Student: The site has just one aromatic residue, a phenylalanine on a strand. It belongs to a HalOD1 output domain-containing protein from Halobacteria.

Target: MSETASDAVRTDYHGTRPSEAVVLAVADARDTDPLDLEPLNNVIDPDALDRLFQSAGEESTVGELSFTMEGCEVVVHGDGDIVVTPPVTADEGGGPVAVRED

Starting minibinder: SLEFITLRFRFLILEKGGKKKKLLEKYKEKPFTVKISPDASEEDKRLVFRTLVRQPINLFKRYDPDDIKGAEVELDGNEKLAKLFREVLEEMLQ

Here is the predicted structure of the unmutated complex.
Amino acid sequence: MSETASDAVRTDYHGTRPSEAVVLAVADARDTDPLDLEPLNNVIDPDALDRLFQSAGEESTVGELSFTMEGCEVVVHGDGDIVVTPPVTADEGGGPVAVRED
Amino acid sequence: SLEFITLRFRFLILEKGGKKKKLLEKYKEKPFTVKISPDASEEDKRLVFRTLVRQPINLFKRYDPDDIKGAEVELDGNEKLAKLFREVLEEMLQ
Repeated sequence: MSETASDAVRTDYHGTRPSEAVVLAVADARDTDPLDLEPLNNVIDPDALDRLFQSAGEESTVGELSFTMEGCEVVVHGDGDIVVTPPVTADEGGGPVAVRED
Repeated sequence: SLEFITLRFRFLILEKGGKKKKLLEKYKEKPFTVKISPDASEEDKRLVFRTLVRQPINLFKRYDPDDIKGAEVELDGNEKLAKLFREVLEEMLQ
């Protein structure tokens, strides 16, 4: 009854590259090997991502960037946080086809 | 509060099939949303937009740049940011 359909992965990019942190977080959210993911470059330029969020080592001029990778919603915050939300999985609230019963 | 813009890219790409060329329309169906400090310099905002414009092109980099026959971008959000983005896009398409 208390099962969660999806759990966000929360991490940060302090001490590493934002691009690397994103890939690892997406792999974690999908419970898969990072090497099996589509390349980040298919979604966003990894060097550009790093430049946007690591250029000053402090508060970024980009407060937030969101995009989708591997079906996950990825949000990169200028304060150093990364939140990856896996794809929504239908559960009790969504019903199997067209009708929901309580 | 942060200024934001949402971007959806669409490219018209000439793709060669077999012994003839075909015009294909390629879509980037997954939008990007960027929230930028209103205090960010124009130079920094341009850097962000140059970065975002290059991403759809990088997705299709196996195509000859001359095979990209057009670009369309759907912009929603801050009008000042949208105007700046179009300037950057035009600059990069030259």

How do they meet?

Tutor: The binder's second strand pairs with target G63, E64 and S66, placing binder F32 against that phenylalanine, F67. The binder's first helix covers target A48 and L52. All structures and binding outcomes here are computed, not measured.

Student: The first mutant changes the binder's helix with T51P and Q55N. T51 rests on target A48 and L52, while Q55 touches target V43 and hydrogen-bonds to N42's backbone.

Tutor: It ranks level with the start. Proline keeps both contacts, and N55 shifts to target I44 and D45's backbone, perhaps an even trade.

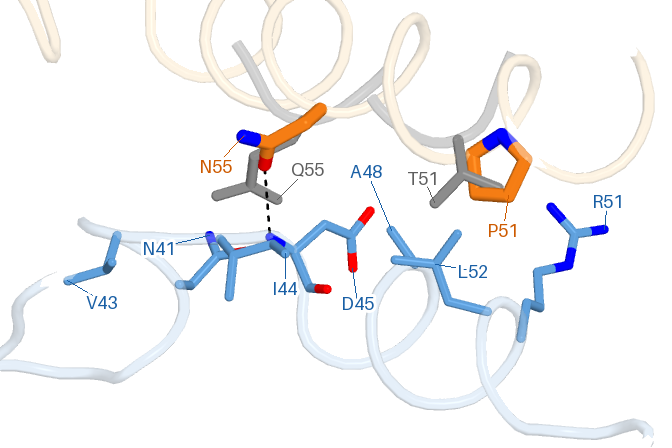
Q55N and T51P near target D45, A48 and L52, with old side chains gray, new ones orange and target residues blue. Here and below, any dashes link polar atoms that lie close in one sampled model; the text follows the consensus of the predictions, so the two can differ.

Student: What about L52W and L59Q? Binder L52 grazes target L65, and L59 has no steady partner.

Tutor: Computed binding holds steady. The pose shifts and tryptophan packs against target L65, but binder F32 leaves F67, possibly cancelling any benefit.

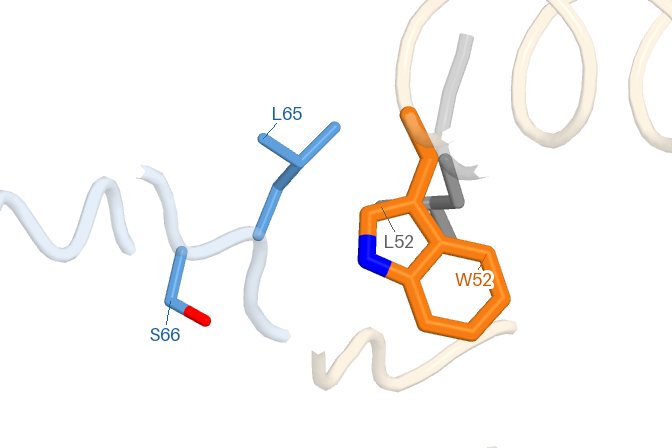
L52W near target L65 and S66, with the old binder laid onto the new pose.

Student: And D44Y with Q55I? D44 leans on target T61, and Q55 bonds to target N42's backbone.

Tutor: That is a predicted loss. Tyrosine reaches target A56 and T61, and isoleucine touches I44. Isoleucine's side chain cannot hydrogen-bond, which may contribute.

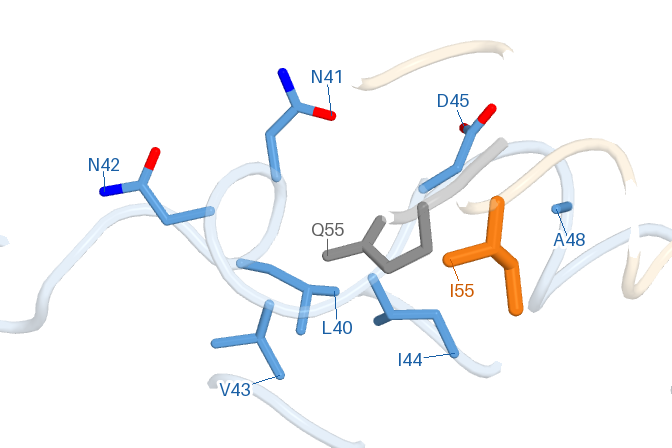
Q55I near target N42, V43 and I44.

Student: S37A with L52F? Binder S37 pairs with target T61 through the backbone, and binder L52 skims target L65.

Tutor: The ranking hardly moves. Alanine keeps the backbone bond and phenylalanine packs on target L65, but in the shifted pose binder V48 loses V62, a plausible offset.

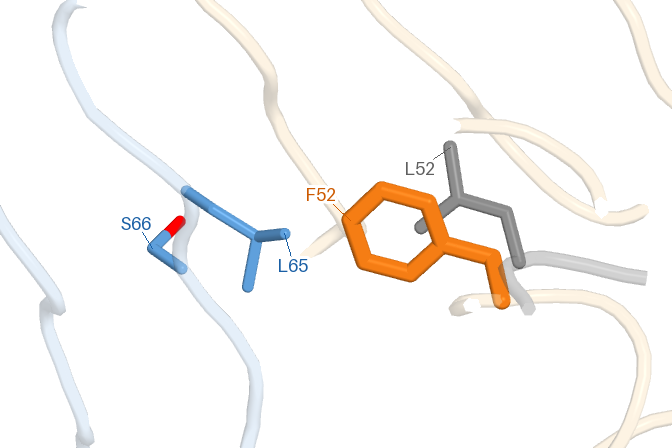
L52F near target L65 and S66, with the old binder laid onto the new pose.

Student: T33Y and I36Q both alter the pairing strand. T33 shares a backbone bond with target S66, and I36 brushes target T61 and G63.

Tutor: This mutant underperforms badly in silico. No reliable pose emerges, so contacts cannot explain why.

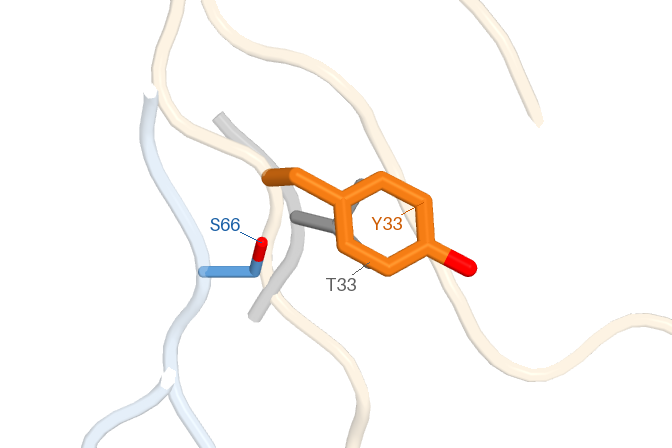
T33Y beside target S66.

Student: K35Y with D44H? K35 pairs with the backbone of target G63 and E64 and forms a salt bridge to E64. D44 touches target T61.

Tutor: It ranks lower, and its placement is uncertain. Tyrosine cannot supply lysine's positive charge, a possible cause.

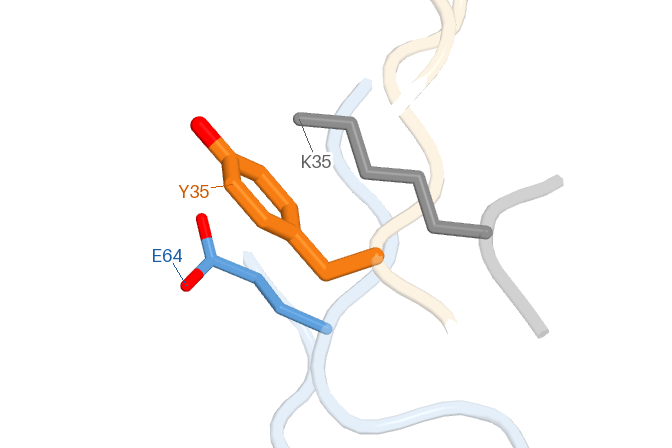
K35Y beside target E64.

Student: K35H replaces that same bridging lysine, alongside A40F, where alanine sits against target T61.

Tutor: The predicted loss is large, again without a dependable pose. Histidine is mostly uncharged and phenylalanine might crowd the loop, but neither is tested alone.

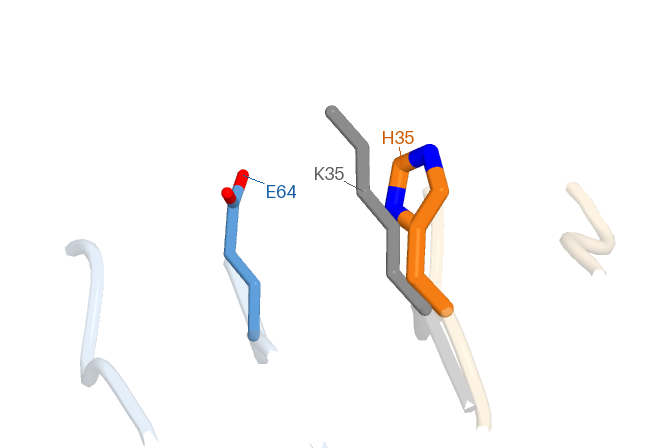
K35H beside target E64, with the mutant laid onto the earlier design's pose.

Student: K30G with L52F? K30 lies against target T68, and binder L52 only just reaches target L65.

Tutor: No real difference is predicted. Glycine loses T68, suggesting that contact matters little. Phenylalanine packs on target L65, while binder T51 loses its packing on target A48 and L52.

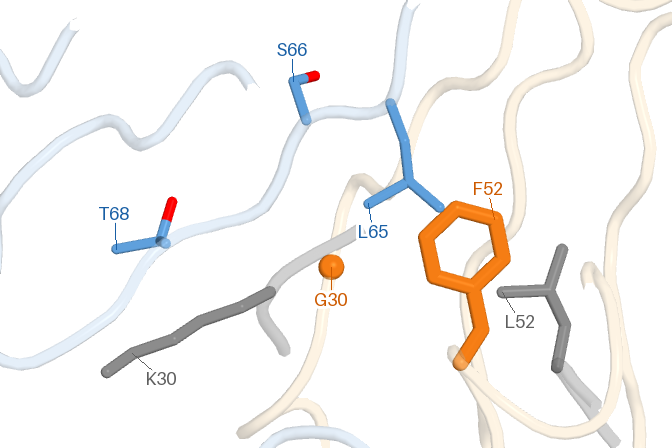
L52F and K30G near target L65, S66 and T68.

Student: A40V and L52V? Binder A40 touches target T61, and binder L52 grazes target L65.

Tutor: Computed binding goes down, with no trustworthy pose to inspect. Valine's branching might suit the loop or helix poorly, though that is conjecture.

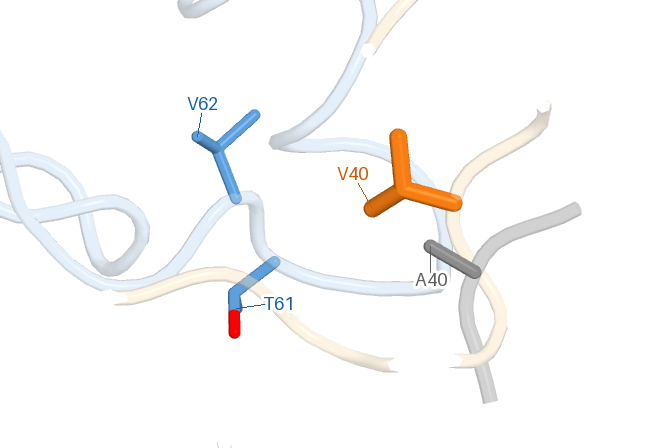
A40V near target T61 and V62.

Student: K30R with S37N? The lysine touches target T68, and the serine backbone-bonds to target T61.

Tutor: The modelled interface improves, making this the running best. Arginine forms a salt bridge with target E38, bonds to N42's backbone and packs on V43. Asparagine keeps its backbone bond and adds packing on target T61. Either could help by securing an end of the strand.

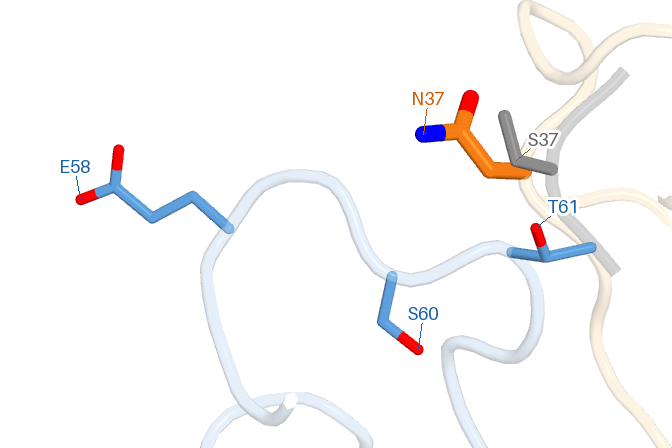
S37N near target E58, S60 and T61.

Student: On that background, Y27R and Q55N? Y27 has no stable contact, and Q55 now rests on target I44.

Tutor: It ties with the running best in silico. Arginine merely brushes target N42. N55 keeps I44, touches D45 and bonds to N41's backbone, so either amide seems acceptable here.

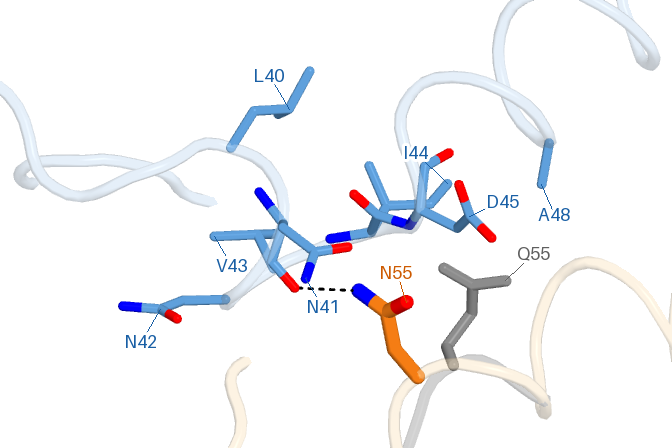
Q55N near target N41, I44 and D45.

Student: V34A and L59M? V34 packs against target V62, and L59 against target N42.

Tutor: The mutant underperforms in silico. Alanine scarcely reaches V62, methionine finds no steady partner, and binder R30 loses its bridge to E38. Thinner packing is a likely cause.

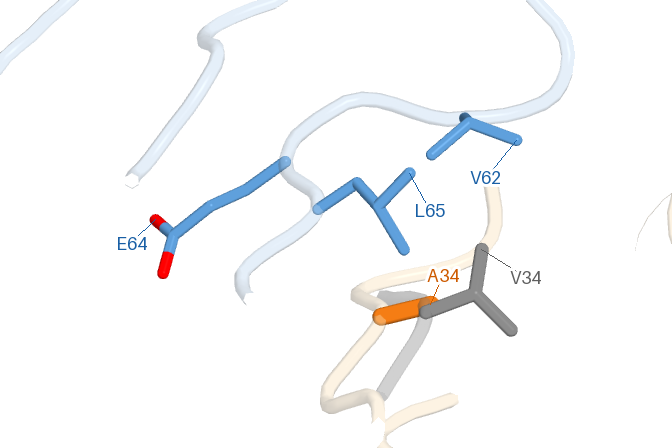
V34A near target V62, E64 and L65.

Student: P31E with L59Q? P31 lightly touches target S66 and F67, and L59 lies on target N42.

Tutor: A predicted gain makes this the running best. Both new residues only graze the target, and the E38 bridge disappears. However, binder L52 packs on target L65, and binder Q55 bonds to N41's backbone. Removing proline may regularize the strand, though the changes are not separated.

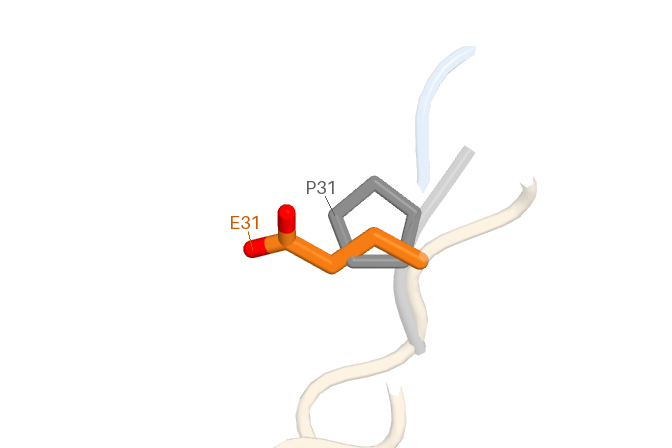
P31E, with no target residue close enough to be drawn.

Student: K35E and D44Y? K35 bridges to target E64, and D44 now barely meets target T61.

Tutor: The modelled interface deteriorates sharply. Backbone pairing survives, and tyrosine adds packing on target T61 and V62 and a bond to target L52's backbone. But E35 puts negative charge beside E64. Repulsion is plausible, although D44Y also appears in an earlier loss.

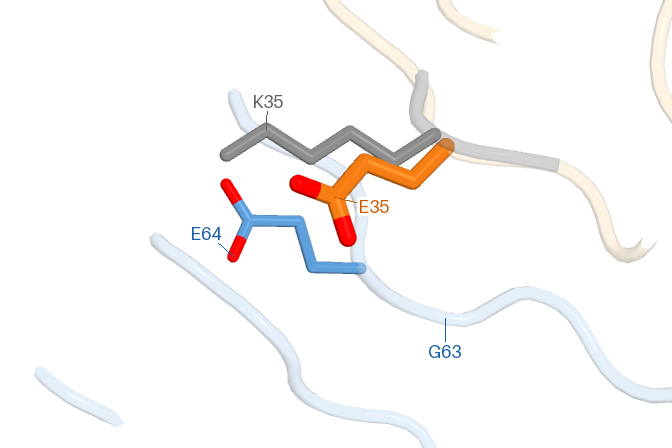
K35E beside target G63 and E64.

Student: T33I with T51P? T33 pairs with target S66's backbone, and T51 covers target A48 and L52.

Tutor: Computed binding goes up, and both changes join the running best. Each keeps its contacts. Binder I36 gains target V62 and binder N58 bonds to D45, while binder V34, V48 and L52 each lose a packing contact. Isoleucine suits strands and proline may reshape the helix, but neither earns sole credit.

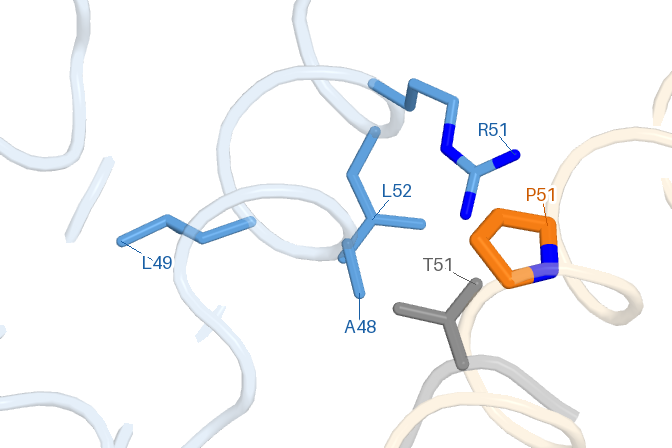
T51P near target A48, R51 and L52.

Student: What about the reversal I33T, with Q55N? I33 pairs with target S66. Q55 now bonds to target D45's backbone and packs on D45 and A48.

Tutor: It ranks lower. Both bonds persist, but the shorter N55 loses the packing, and binder I36, N58 and Q59 each shed a contact. Q55N appears in neutral mutants earlier, so isoleucine may matter, or glutamine's reach may count in this arrangement.

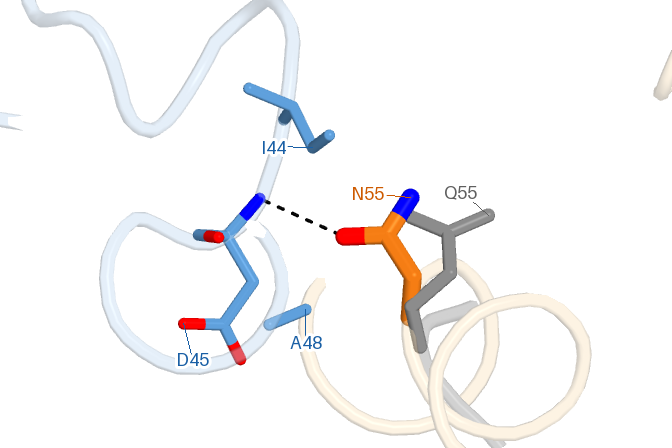
Q55N near target I44, D45 and A48, with the old binder laid onto the new pose.

Student: F32Y and N58K? F32 nestles against target I44, L65 and F67, and N58 hydrogen-bonds to target D45.

Tutor: The prediction is essentially unchanged. Tyrosine keeps F67 and trades the other packing for a bond to target V43's backbone. Lysine leaves D45, while binder Q55 gains a bond to N41's backbone, so the exchanges may balance.

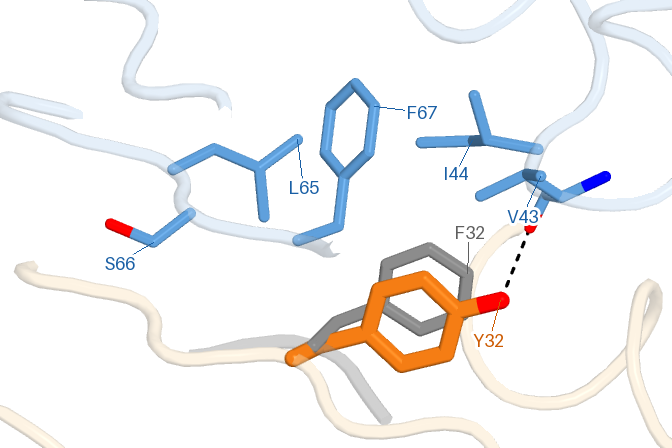
F32Y near target V43, I44, L65 and F67.

Student: Which design leads overall?

Tutor: The one carrying K30R, S37N, P31E, L59Q, T33I and T51P. It far outperforms the start in silico, with a confidently predicted interface.

Final design: SLEFITLRFRFLILEKGGKKKKLLEKYKEREFIVKINPDASEEDKRLVFRPLVRQPINQFKRYDPDDIKGAEVELDGNEKLAKLFREVLEEMLQ

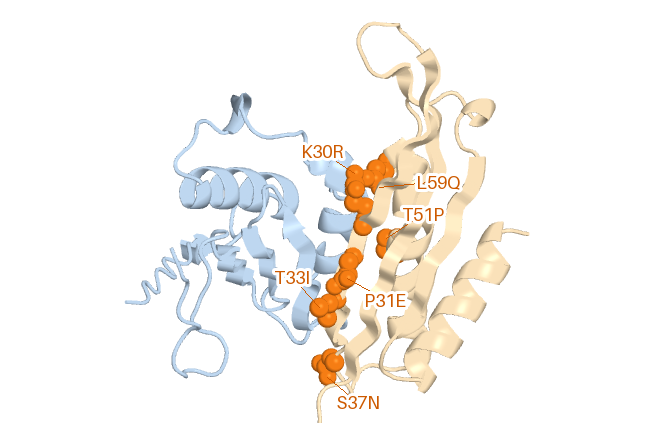
The final complex, with the target pale blue, the binder pale orange and side chains that differ from the start as orange spheres.

Student: So what does this target want?

Tutor: The predictions favor a strand paired along target T61 to S66, with lysine at binder position 35 facing E64 and an aromatic at 32 against F67. Arginine at 30 reaches target N42 and V43, and asparagine at 37 bonds with the E59 to T61 loop.

They also favor hydrophobic side chains at binder 33, 34, 36 and 48, the last two covering target V62, and they accommodate proline at 51 over target A48 and L52. Amides at binder 55, 58 and 59 hydrogen-bond around target N41, N42 and D45.

Extra bulk at binder 52 brings no predicted gain. The changes to avoid, with the caveat that each comes paired with another, are replacing binder K35, especially with an acid, shrinking V34, enlarging A40, and putting tyrosine at 33 or a ring at 44.